# Design review: a minibinder against a Leptospira permease

The target was a permease from Leptospira, or possibly one domain of it.

Target sequence: MVANPKTSDTKDKSVSKDSKTKIQTSYAKNRKLKTSSVVTSSSAALPPIILKNHKGNWKPLELLWEESSGAVAPEFRYAKKYLLITDTKKIYLTRRVIKNGKLVLDETKEIQPKMYQKWMIALFEKGIHQLPMEEIPEEQVTGISYNFVTFRFSSTKSKFYYQLDEINQPNWEKKKEIIDYIERMKP

Starting binder sequence: QSEFDRLSSQQIEDILDDVADMTLSEIAQSPYGKNPGSDFYQGLREFKASWNARLREALGDEAVERRQ

Predicted complex (target, then binder):
Amino acid sequence: MVANPKTSDTKDKSVSKDSKTKIQTSYAKNRKLKTSSVVTSSSAALPPIILKNHKGNWKPLELLWEESSGAVAPEFRYAKKYLLITDTKKIYLTRRVIKNGKLVLDETKEIQPKMYQKWMIALFEKGIHQLPMEEIPEEQVTGISYNFVTFRFSSTKSKFYYQLDEINQPNWEKKKEIIDYIERMKP
Amino acid sequence: QSEFDRLSSQQIEDILDDVADMTLSEIAQSPYGKNPGSDFYQGLREFKASWNARLREALGDEAVERRQ
Repeated sequence: MVANPKTSDTKDKSVSKDSKTKIQTSYAKNRKLKTSSVVTSSSAALPPIILKNHKGNWKPLELLWEESSGAVAPEFRYAKKYLLITDTKKIYLTRRVIKNGKLVLDETKEIQPKMYQKWMIALFEKGIHQLPMEEIPEEQVTGISYNFVTFRFSSTKSKFYYQLDEINQPNWEKKKEIIDYIERMKP
Repeated sequence: QSEFDRLSSQQIEDILDDVADMTLSEIAQSPYGKNPGSDFYQGLREFKASWNARLREALGDEAVERRQ
């Protein structure tokens, strides 16, 4: 049997309850930050996020999300790739989705400024900019996929990875909130 | 040589915001290109190249040609 990583129920897994396992990396420190409720409470909101530079152009933003099934037979393959990126005057969202081995979505759409602002506010409230820069593990397990989110906004960078169905991942609750929000982004 | 070491985080942010709007030719002819052999200038070119690669992925080659 090929692995069935597309236990398509991944969305309702609630696997966000990770609390153990190899998490003694620097992430333990970030966990003490109960600021998952942070969304609201720290200083009455952080200062407004300044999305445009002094020339009135969009500050550079790249948000990349990639998630895929691991090594499976081609007819069970799934993959998701979302890229939110700015181009001085415009904002674009690319979404590419493979499901059951078939390309079911492959589009790039311009995003209206108001929607972009809403997304960026939400992502910052969820702390996407506060996650540490993670590297994919040096000792990778053959046959599984390492999924990731890369965020680069002006000089701010963060990157994290995750595995599907792993309940004991570092910072999983915060990572899952971010991933779920990104998945809901659409033109 | 160590111009980045003298810059505040805000100054670095402003520089990256500026070069995101520039073509490679414009960067080379700007004050940022004054010392083309420096690690500072090479970092700016690498930032721009990475950005153009992602734009090319999203928008295709024509949209990126002017940003070289």

Every structure and binding outcome described here was predicted by computation, and none was measured.

## Helix 1 and the target's loops

Trial 1 changed the binder's Ser9 to Lys, and predicted affinity stayed about level. Serine had made no steady contact, and in a shifted pose the longer lysine only grazed the target's Ser155 and Thr156. The starting design remained the parent sequence.

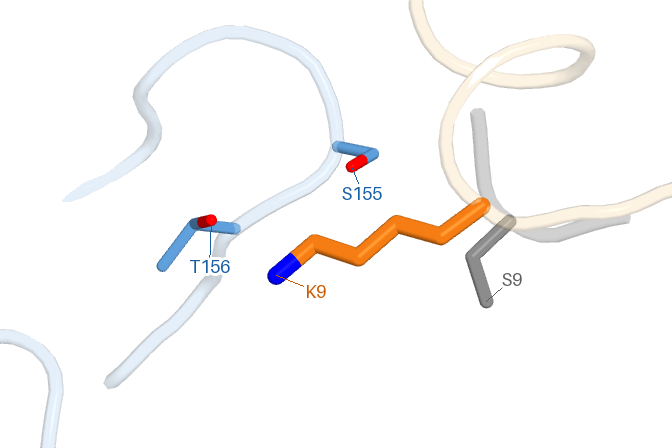
Ser9 to Lys near target Ser155 and Thr156, with the old side chain gray, the new one orange and target residues blue. These views use one predicted model apiece and draw its polar contacts as dashes; the description keeps to bonds found in a majority of the models.

Trial 2, Ala20 to Gln, was predicted to be harmless but was not kept. Glutamine preserved the contact with target Pro60, reached Thr88 and hydrogen-bonded to the Trp58 backbone. The pose moved, however, and the binder's Asp17 and Asp21 lost contacts, which may have cancelled the gain.

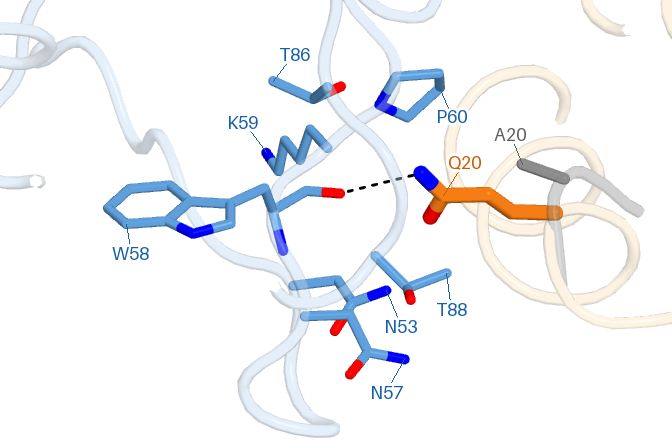
Ala20 to Gln near target Trp58, Pro60 and Thr88, with the old binder overlaid on the new pose.

## Helix 3 and the target's strands

Trial 3 combined Asp18 to Ser, Arg54 to Met and Leu59 to Phe. Predicted affinity fell sharply, and the binder could not be placed reliably. The replacements removed the charges behind two salt bridges, Asp18 with target Lys55 and Arg54 with target Glu62, and enlarged the side chain facing target Tyr92. Any of these could have contributed.

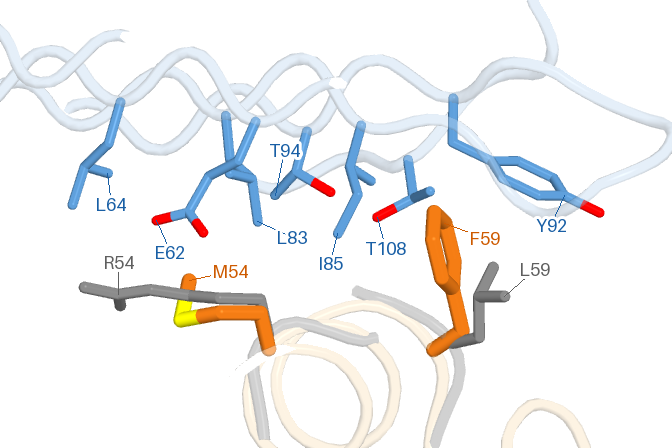
Arg54 to Met and Leu59 to Phe, overlaid on the parent's pose near target Glu62 and Tyr92.

In trial 4, Trp51 to Gln, Leu55 to Gly and Leu59 to Thr were together predicted to be severely damaging. No dependable pose emerged. The original side chains had covered the target's Pro60, Ile85, Asp87 and Tyr92, so lost nonpolar surface is a plausible cause, as is glycine's tendency to destabilize a helix.

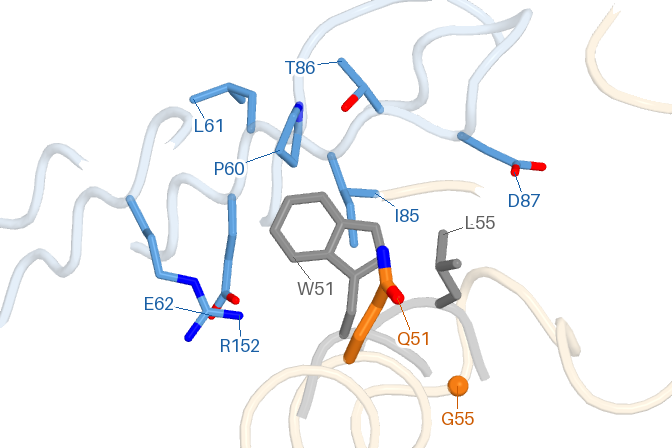
Trp51 to Gln and Leu55 to Gly, overlaid on the parent's pose near target Pro60, Ile85 and Asp87.

With Leu16 to Ala, Ser50 to Thr and Arg54 to Lys, the trial 5 variant was far less likely to bind, by the model. In the parent sequence, these residues had met the target's Ser155, Arg152 and Glu62, respectively. The variant's placement was too uncertain to show which change mattered. None of these three variants was carried forward.

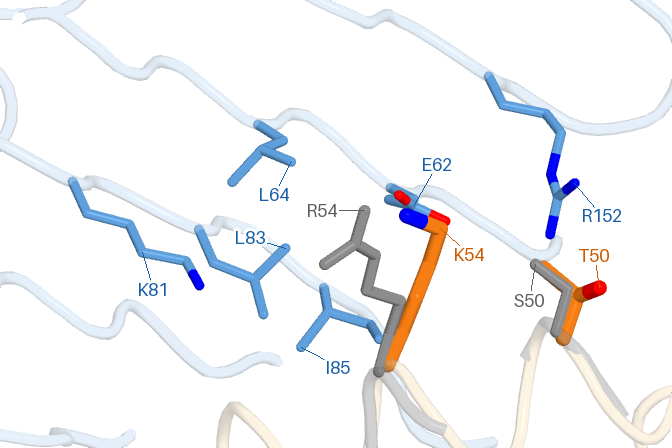
Arg54 to Lys and Ser50 to Thr, overlaid on the parent's pose near target Glu62 and Arg152.

## Around the target's Ser155 and Pro60

Trial 6 changed Ile12 to Gln, and predicted affinity rose. Isoleucine had lacked a steady partner, while glutamine merely brushed target Ser155. The pose shifted, loosening contacts with target Ser154 and Thr88, so the contacts do not explain the gain. A polar residue may simply suit this peripheral position. Gln12 entered the parent sequence.

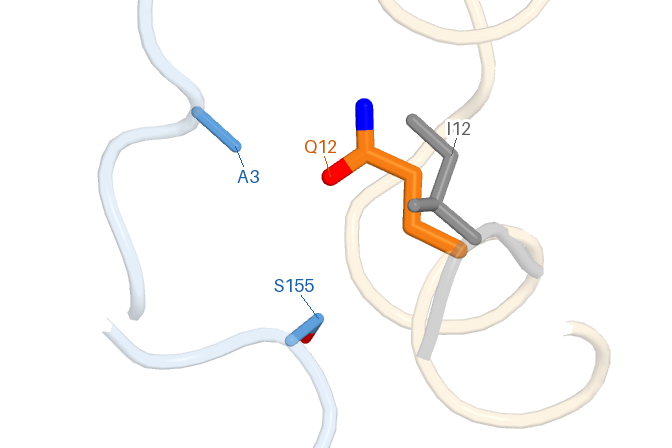
Ile12 to Gln near target Ala3 and Ser155, with the old binder overlaid on the new pose.

Trial 7 paired Ser9 to Lys with Trp51 to Gln. The pair was predicted to be advantageous, and both were kept. Position 9 only skimmed target Ser155, before and after. Tryptophan had lain against target Pro60, Leu61, Glu62 and Ile85 and bonded to the Thr86 backbone, whereas glutamine made a backbone hydrogen bond with Glu62. The binder's Asp21 gained a bond to target Thr88, and its Arg54 reached target Ile85 while losing the Glu62 salt bridge. Removing the bulky ring may have let the helices resettle, though neither replacement was isolated in this background.

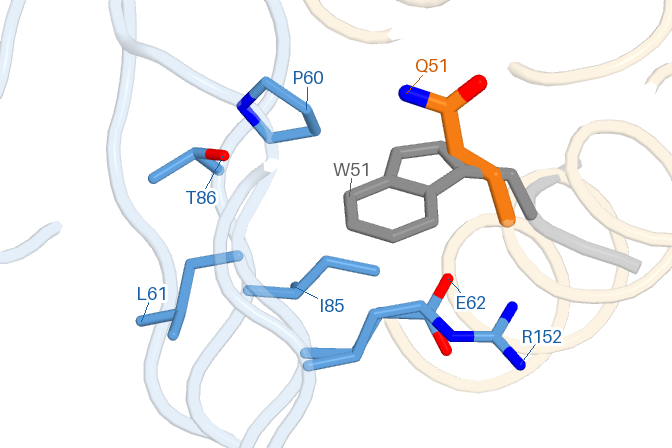
Trp51 to Gln beside target Pro60, Glu62 and Ile85.

Trial 8 brought Glu13 to Asp, Pro31 to Glu and Leu59 to Ile, and predicted affinity increased. Glu13 had made only faint contacts. In a shifted pose, Asp13 rested against target Ser154 and hydrogen-bonded to the backbone and side chain of Ser155. Position 31 still had no steady partner, and position 59 stayed against target Tyr92. The shorter acid plausibly fitted this loop better, although it cannot be credited alone. All three joined the parent sequence.

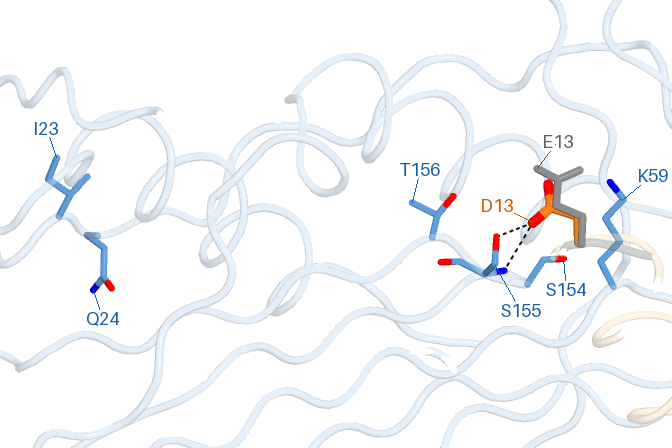
Glu13 to Asp beside target Lys59, Ser154 and Ser155.

Trial 9, Asp13 to His, was predicted to be harmful. Histidine kept aspartate's hydrogen bonds to target Ser155, but the pose moved and the binder's Lys9 lost the bonds it had by then formed with target Ser155 and Thr156. The larger ring may have satisfied the loop at its neighbor's expense, and Asp13 stayed.

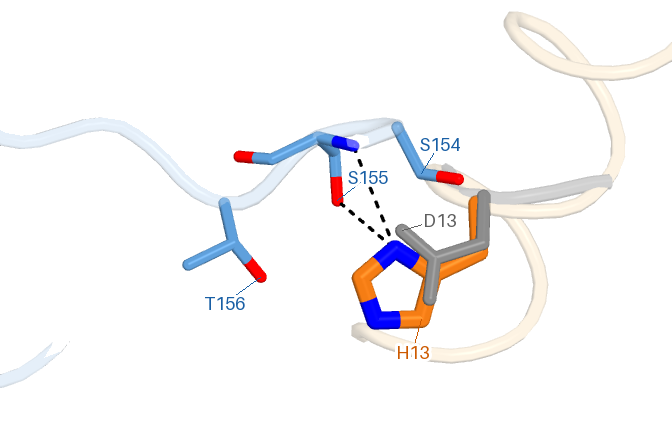
Asp13 to His beside target Ser154, Ser155 and Thr156.

After Lys9 to Ile, Asp13 to Arg and Asp14 to Met in trial 10, predicted affinity fell steeply. Positions 9 and 13 exchanged their hydrogen bonds around target Ser155 for glancing contact, while position 14 had no steady partner in either form. The binder shifted, and its Asp21 lost the bond to target Thr88. The loss of these polar links probably contributed, and the variant was dropped.

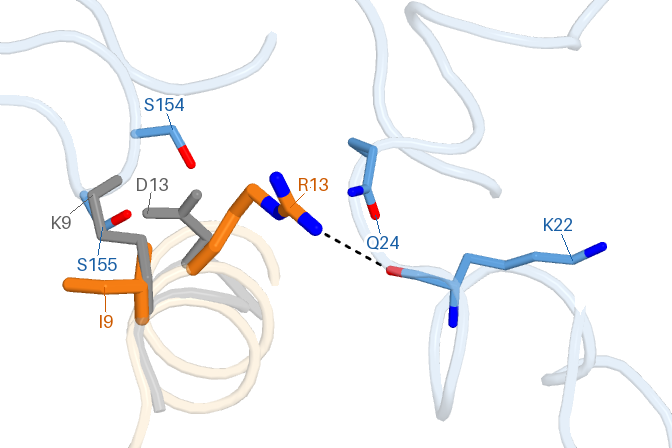
Asp13 to Arg and Lys9 to Ile near target Ser154 and Ser155, with the old binder overlaid on the new pose.

## The target's Lys59 and Glu62

Trial 11 combined Asp17 to Lys, Phe40 to Leu and Ile59 to Val, and was predicted to be very harmful. Asp17 had formed a salt bridge with target Lys59 and a hydrogen bond with Ser154, whereas lysine scarcely reached target His54 and Lys55. Val59 still met target Tyr92, and position 40 made no steady contact, leaving charge reversal as the likeliest cause. In the altered pose, new salt bridges from binder Asp5 to target Arg152 and Lys157 did not rescue the variant.

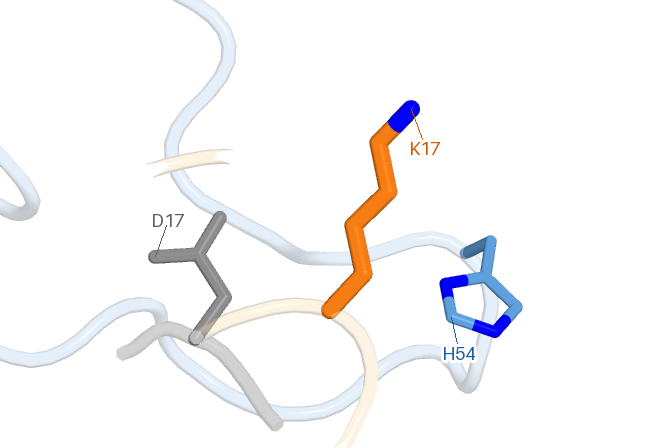
Asp17 to Lys near target His54, with the old binder overlaid on the new pose.

Asp39 to Phe, Tyr41 to Ile and Arg54 to Glu made up trial 12. Predicted affinity decreased greatly, and no reliable complex was obtained. Only Arg54 had made steady contact, against target Glu62 and Leu83. A glutamate there might be repelled by Glu62, although the other replacements could have disturbed the binder's fold. The parent sequence remained that of trial 8.

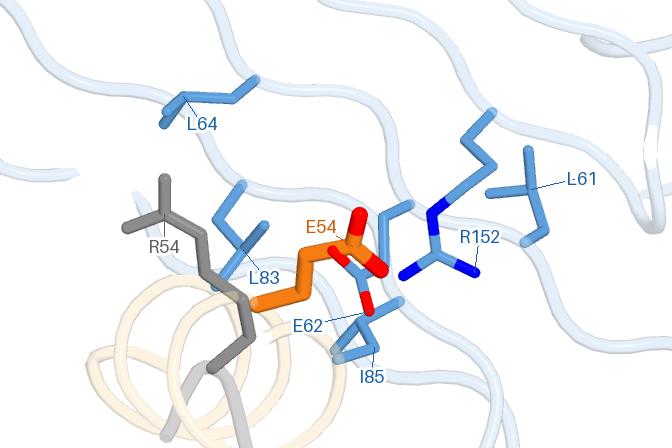
Arg54 to Glu, overlaid on the parent's pose near target Glu62 and Leu83.

## The helix 3 face and its margins

In trial 13, Ser2 to Asp, Gln51 to Arg and Ile59 to Thr were predicted to be tolerated, without improving on the parent sequence. Where Gln51 had made light contact, arginine met target Pro60, formed a salt bridge with Glu62 and bonded to the Thr86 backbone. The pose shifted and binder Arg54 left target Glu62, perhaps offsetting this. Position 2 had no steady partner, and Thr59 still met target Tyr92. With Gln51 and Thr59 each accommodated in other backgrounds, Gly55 became the main suspect in trial 4.

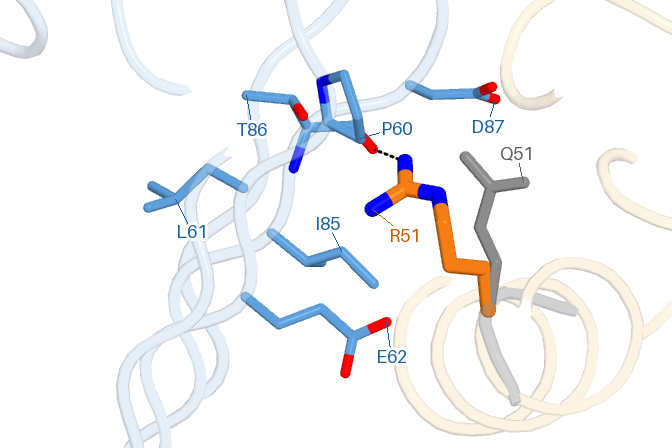
Gln51 to Arg near target Pro60, Glu62 and Thr86, with the old binder overlaid on the new pose.

Trial 14, Gln12 to Arg with Glu46 to Lys, left predicted affinity essentially unchanged and was not adopted. Arginine grazed target Ser155 as glutamine had, and position 46 stayed out of steady contact. Binder Arg54 gained contact with target Ile85, while binder Lys9 lost its bond to target Ser155.

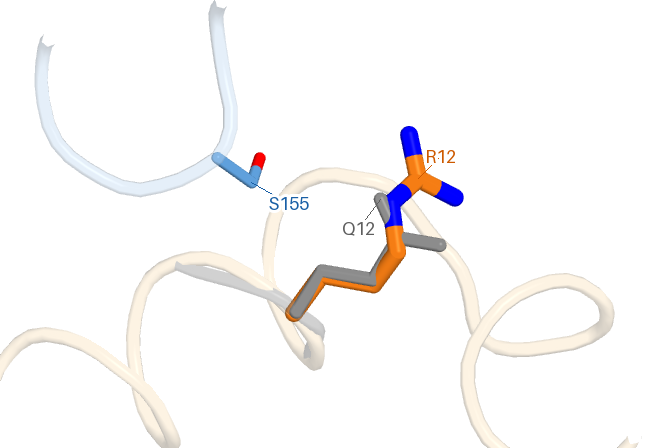
Gln12 to Arg beside target Ser155.

Ser50 to Ala and Leu55 to Tyr made the trial 15 variant less likely to bind, by the model, and it was set aside. Position 50 touched target Glu62 lightly in both forms. Tyrosine retained leucine's contacts with target Ile85 and Asp87 and added a bond to the Thr86 backbone. These contacts do not explain the decline, though the shifted pose could reflect crowding by the ring.

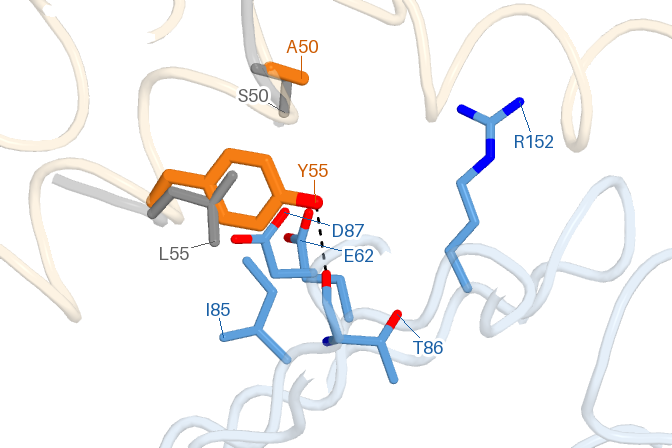
Leu55 to Tyr and Ser50 to Ala beside target Glu62, Ile85, Thr86 and Asp87.

Trial 16 introduced Lys9 to Ser, Lys34 to Ser and Ala58 to Asp, and predicted affinity fell far below that of the parent sequence. The pose moved, position 9 lost its bonds to target Ser155 and Thr156, and position 58 lost its backbone hydrogen bond with target Thr108. Asp58 also brought a charge near the nonpolar target Leu83, which may have been costly. Position 34 had no steady contact either way.

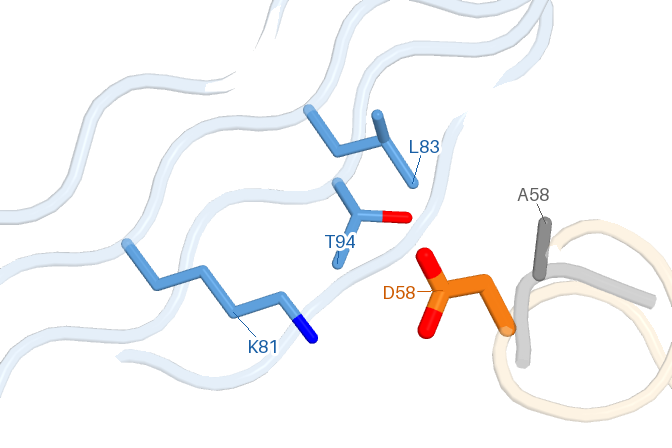
Ala58 to Asp near target Lys81, Leu83 and Thr94, with the old binder overlaid on the new pose.

## The target's loop from Asn53 to Pro60

Trial 17 paired Glu3 to Met with Phe47 to Trp and was predicted to be harmless, though neither was kept. In a shifted pose, the larger ring stayed on target Pro60 and exchanged Arg152 for Ala3, apparently an even trade. Binder position 3 never engaged the target steadily.

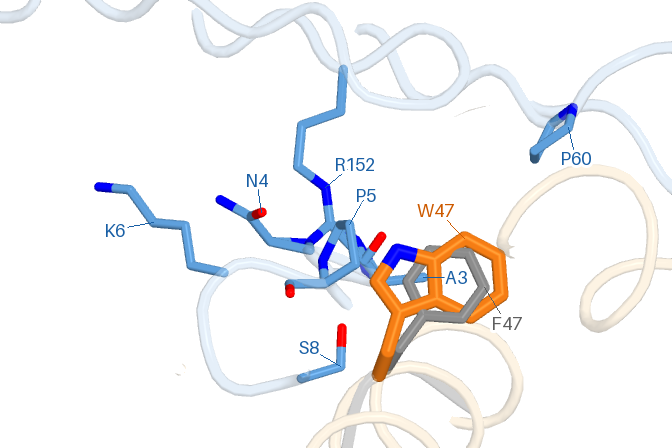
Phe47 to Trp near target Ala3, Pro60 and Arg152, with the old binder overlaid on the new pose.

In trial 18, Ser2 to Asp and Asp17 to Ser decreased predicted affinity. The pose shifted, and Ser17 retained contact with target Asn53 but lost the Lys59 salt bridge and Ser154 hydrogen bond. Asp2 had no steady partner and had been tolerated in trial 13, so the missing carboxylate at position 17 was the more probable cause.

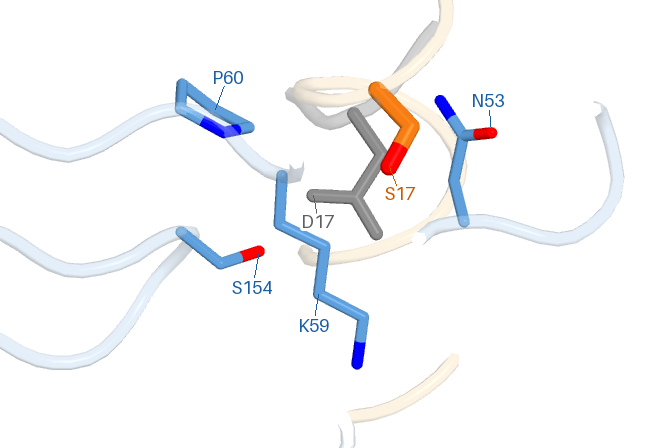
Asp17 to Ser beside target Asn53, Lys59 and Ser154.

## The interface as a whole

The best design was the trial 8 variant, with far higher predicted affinity than the start. It carried Ser9 to Lys, Ile12 to Gln, Glu13 to Asp, Pro31 to Glu, Trp51 to Gln and Leu59 to Ile.

Final binder sequence: QSEFDRLSKQQQDDILDDVADMTLSEIAQSEYGKNPGSDFYQGLREFKASQNARLREAIGDEAVERRQ

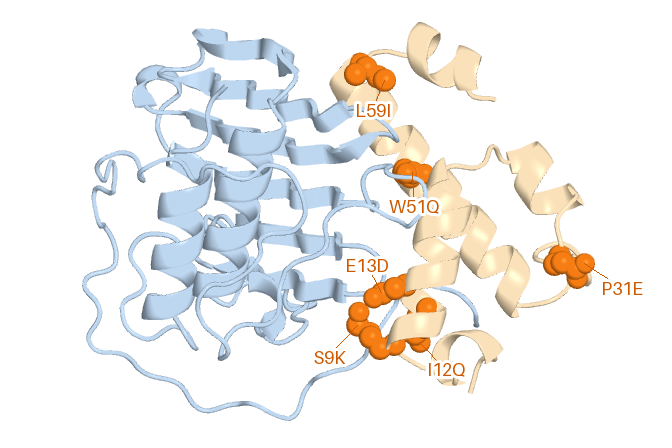
The final complex, with the target pale blue, the binder pale orange and side chains that differ from the start as orange spheres.

On binder helix 1, the predictions favored polar side chains matched to the target's loops: Lys9 and a short Asp13 bonding around target Ser155, an acidic Asp17 facing target Lys59, and a polar residue at position 12. The binder's Asp18 paired with target Lys55, and its Asp21 bonded to target Asn53, Asn57 and Thr88.

On helix 3, they favored an aromatic residue at 47 against target Pro60, Arg54 across target Glu62 and Leu83, Leu55 on target Ile85, a small Ala58 by target Thr108, and a branched residue at 59 against target Tyr92. Position 51 did not need a large ring. The binder's Glu57 and Arg67 formed salt bridges with target Lys81 and Asp87 but were never varied.

The predictions argued against bulk at binder position 13, loss of the acid at 17, acids at 54 or 58, and glycine or tyrosine at 55, although most of these warnings came from combined replacements. Extra contacts were a poor guide to predicted affinity when neighboring residues lost their own.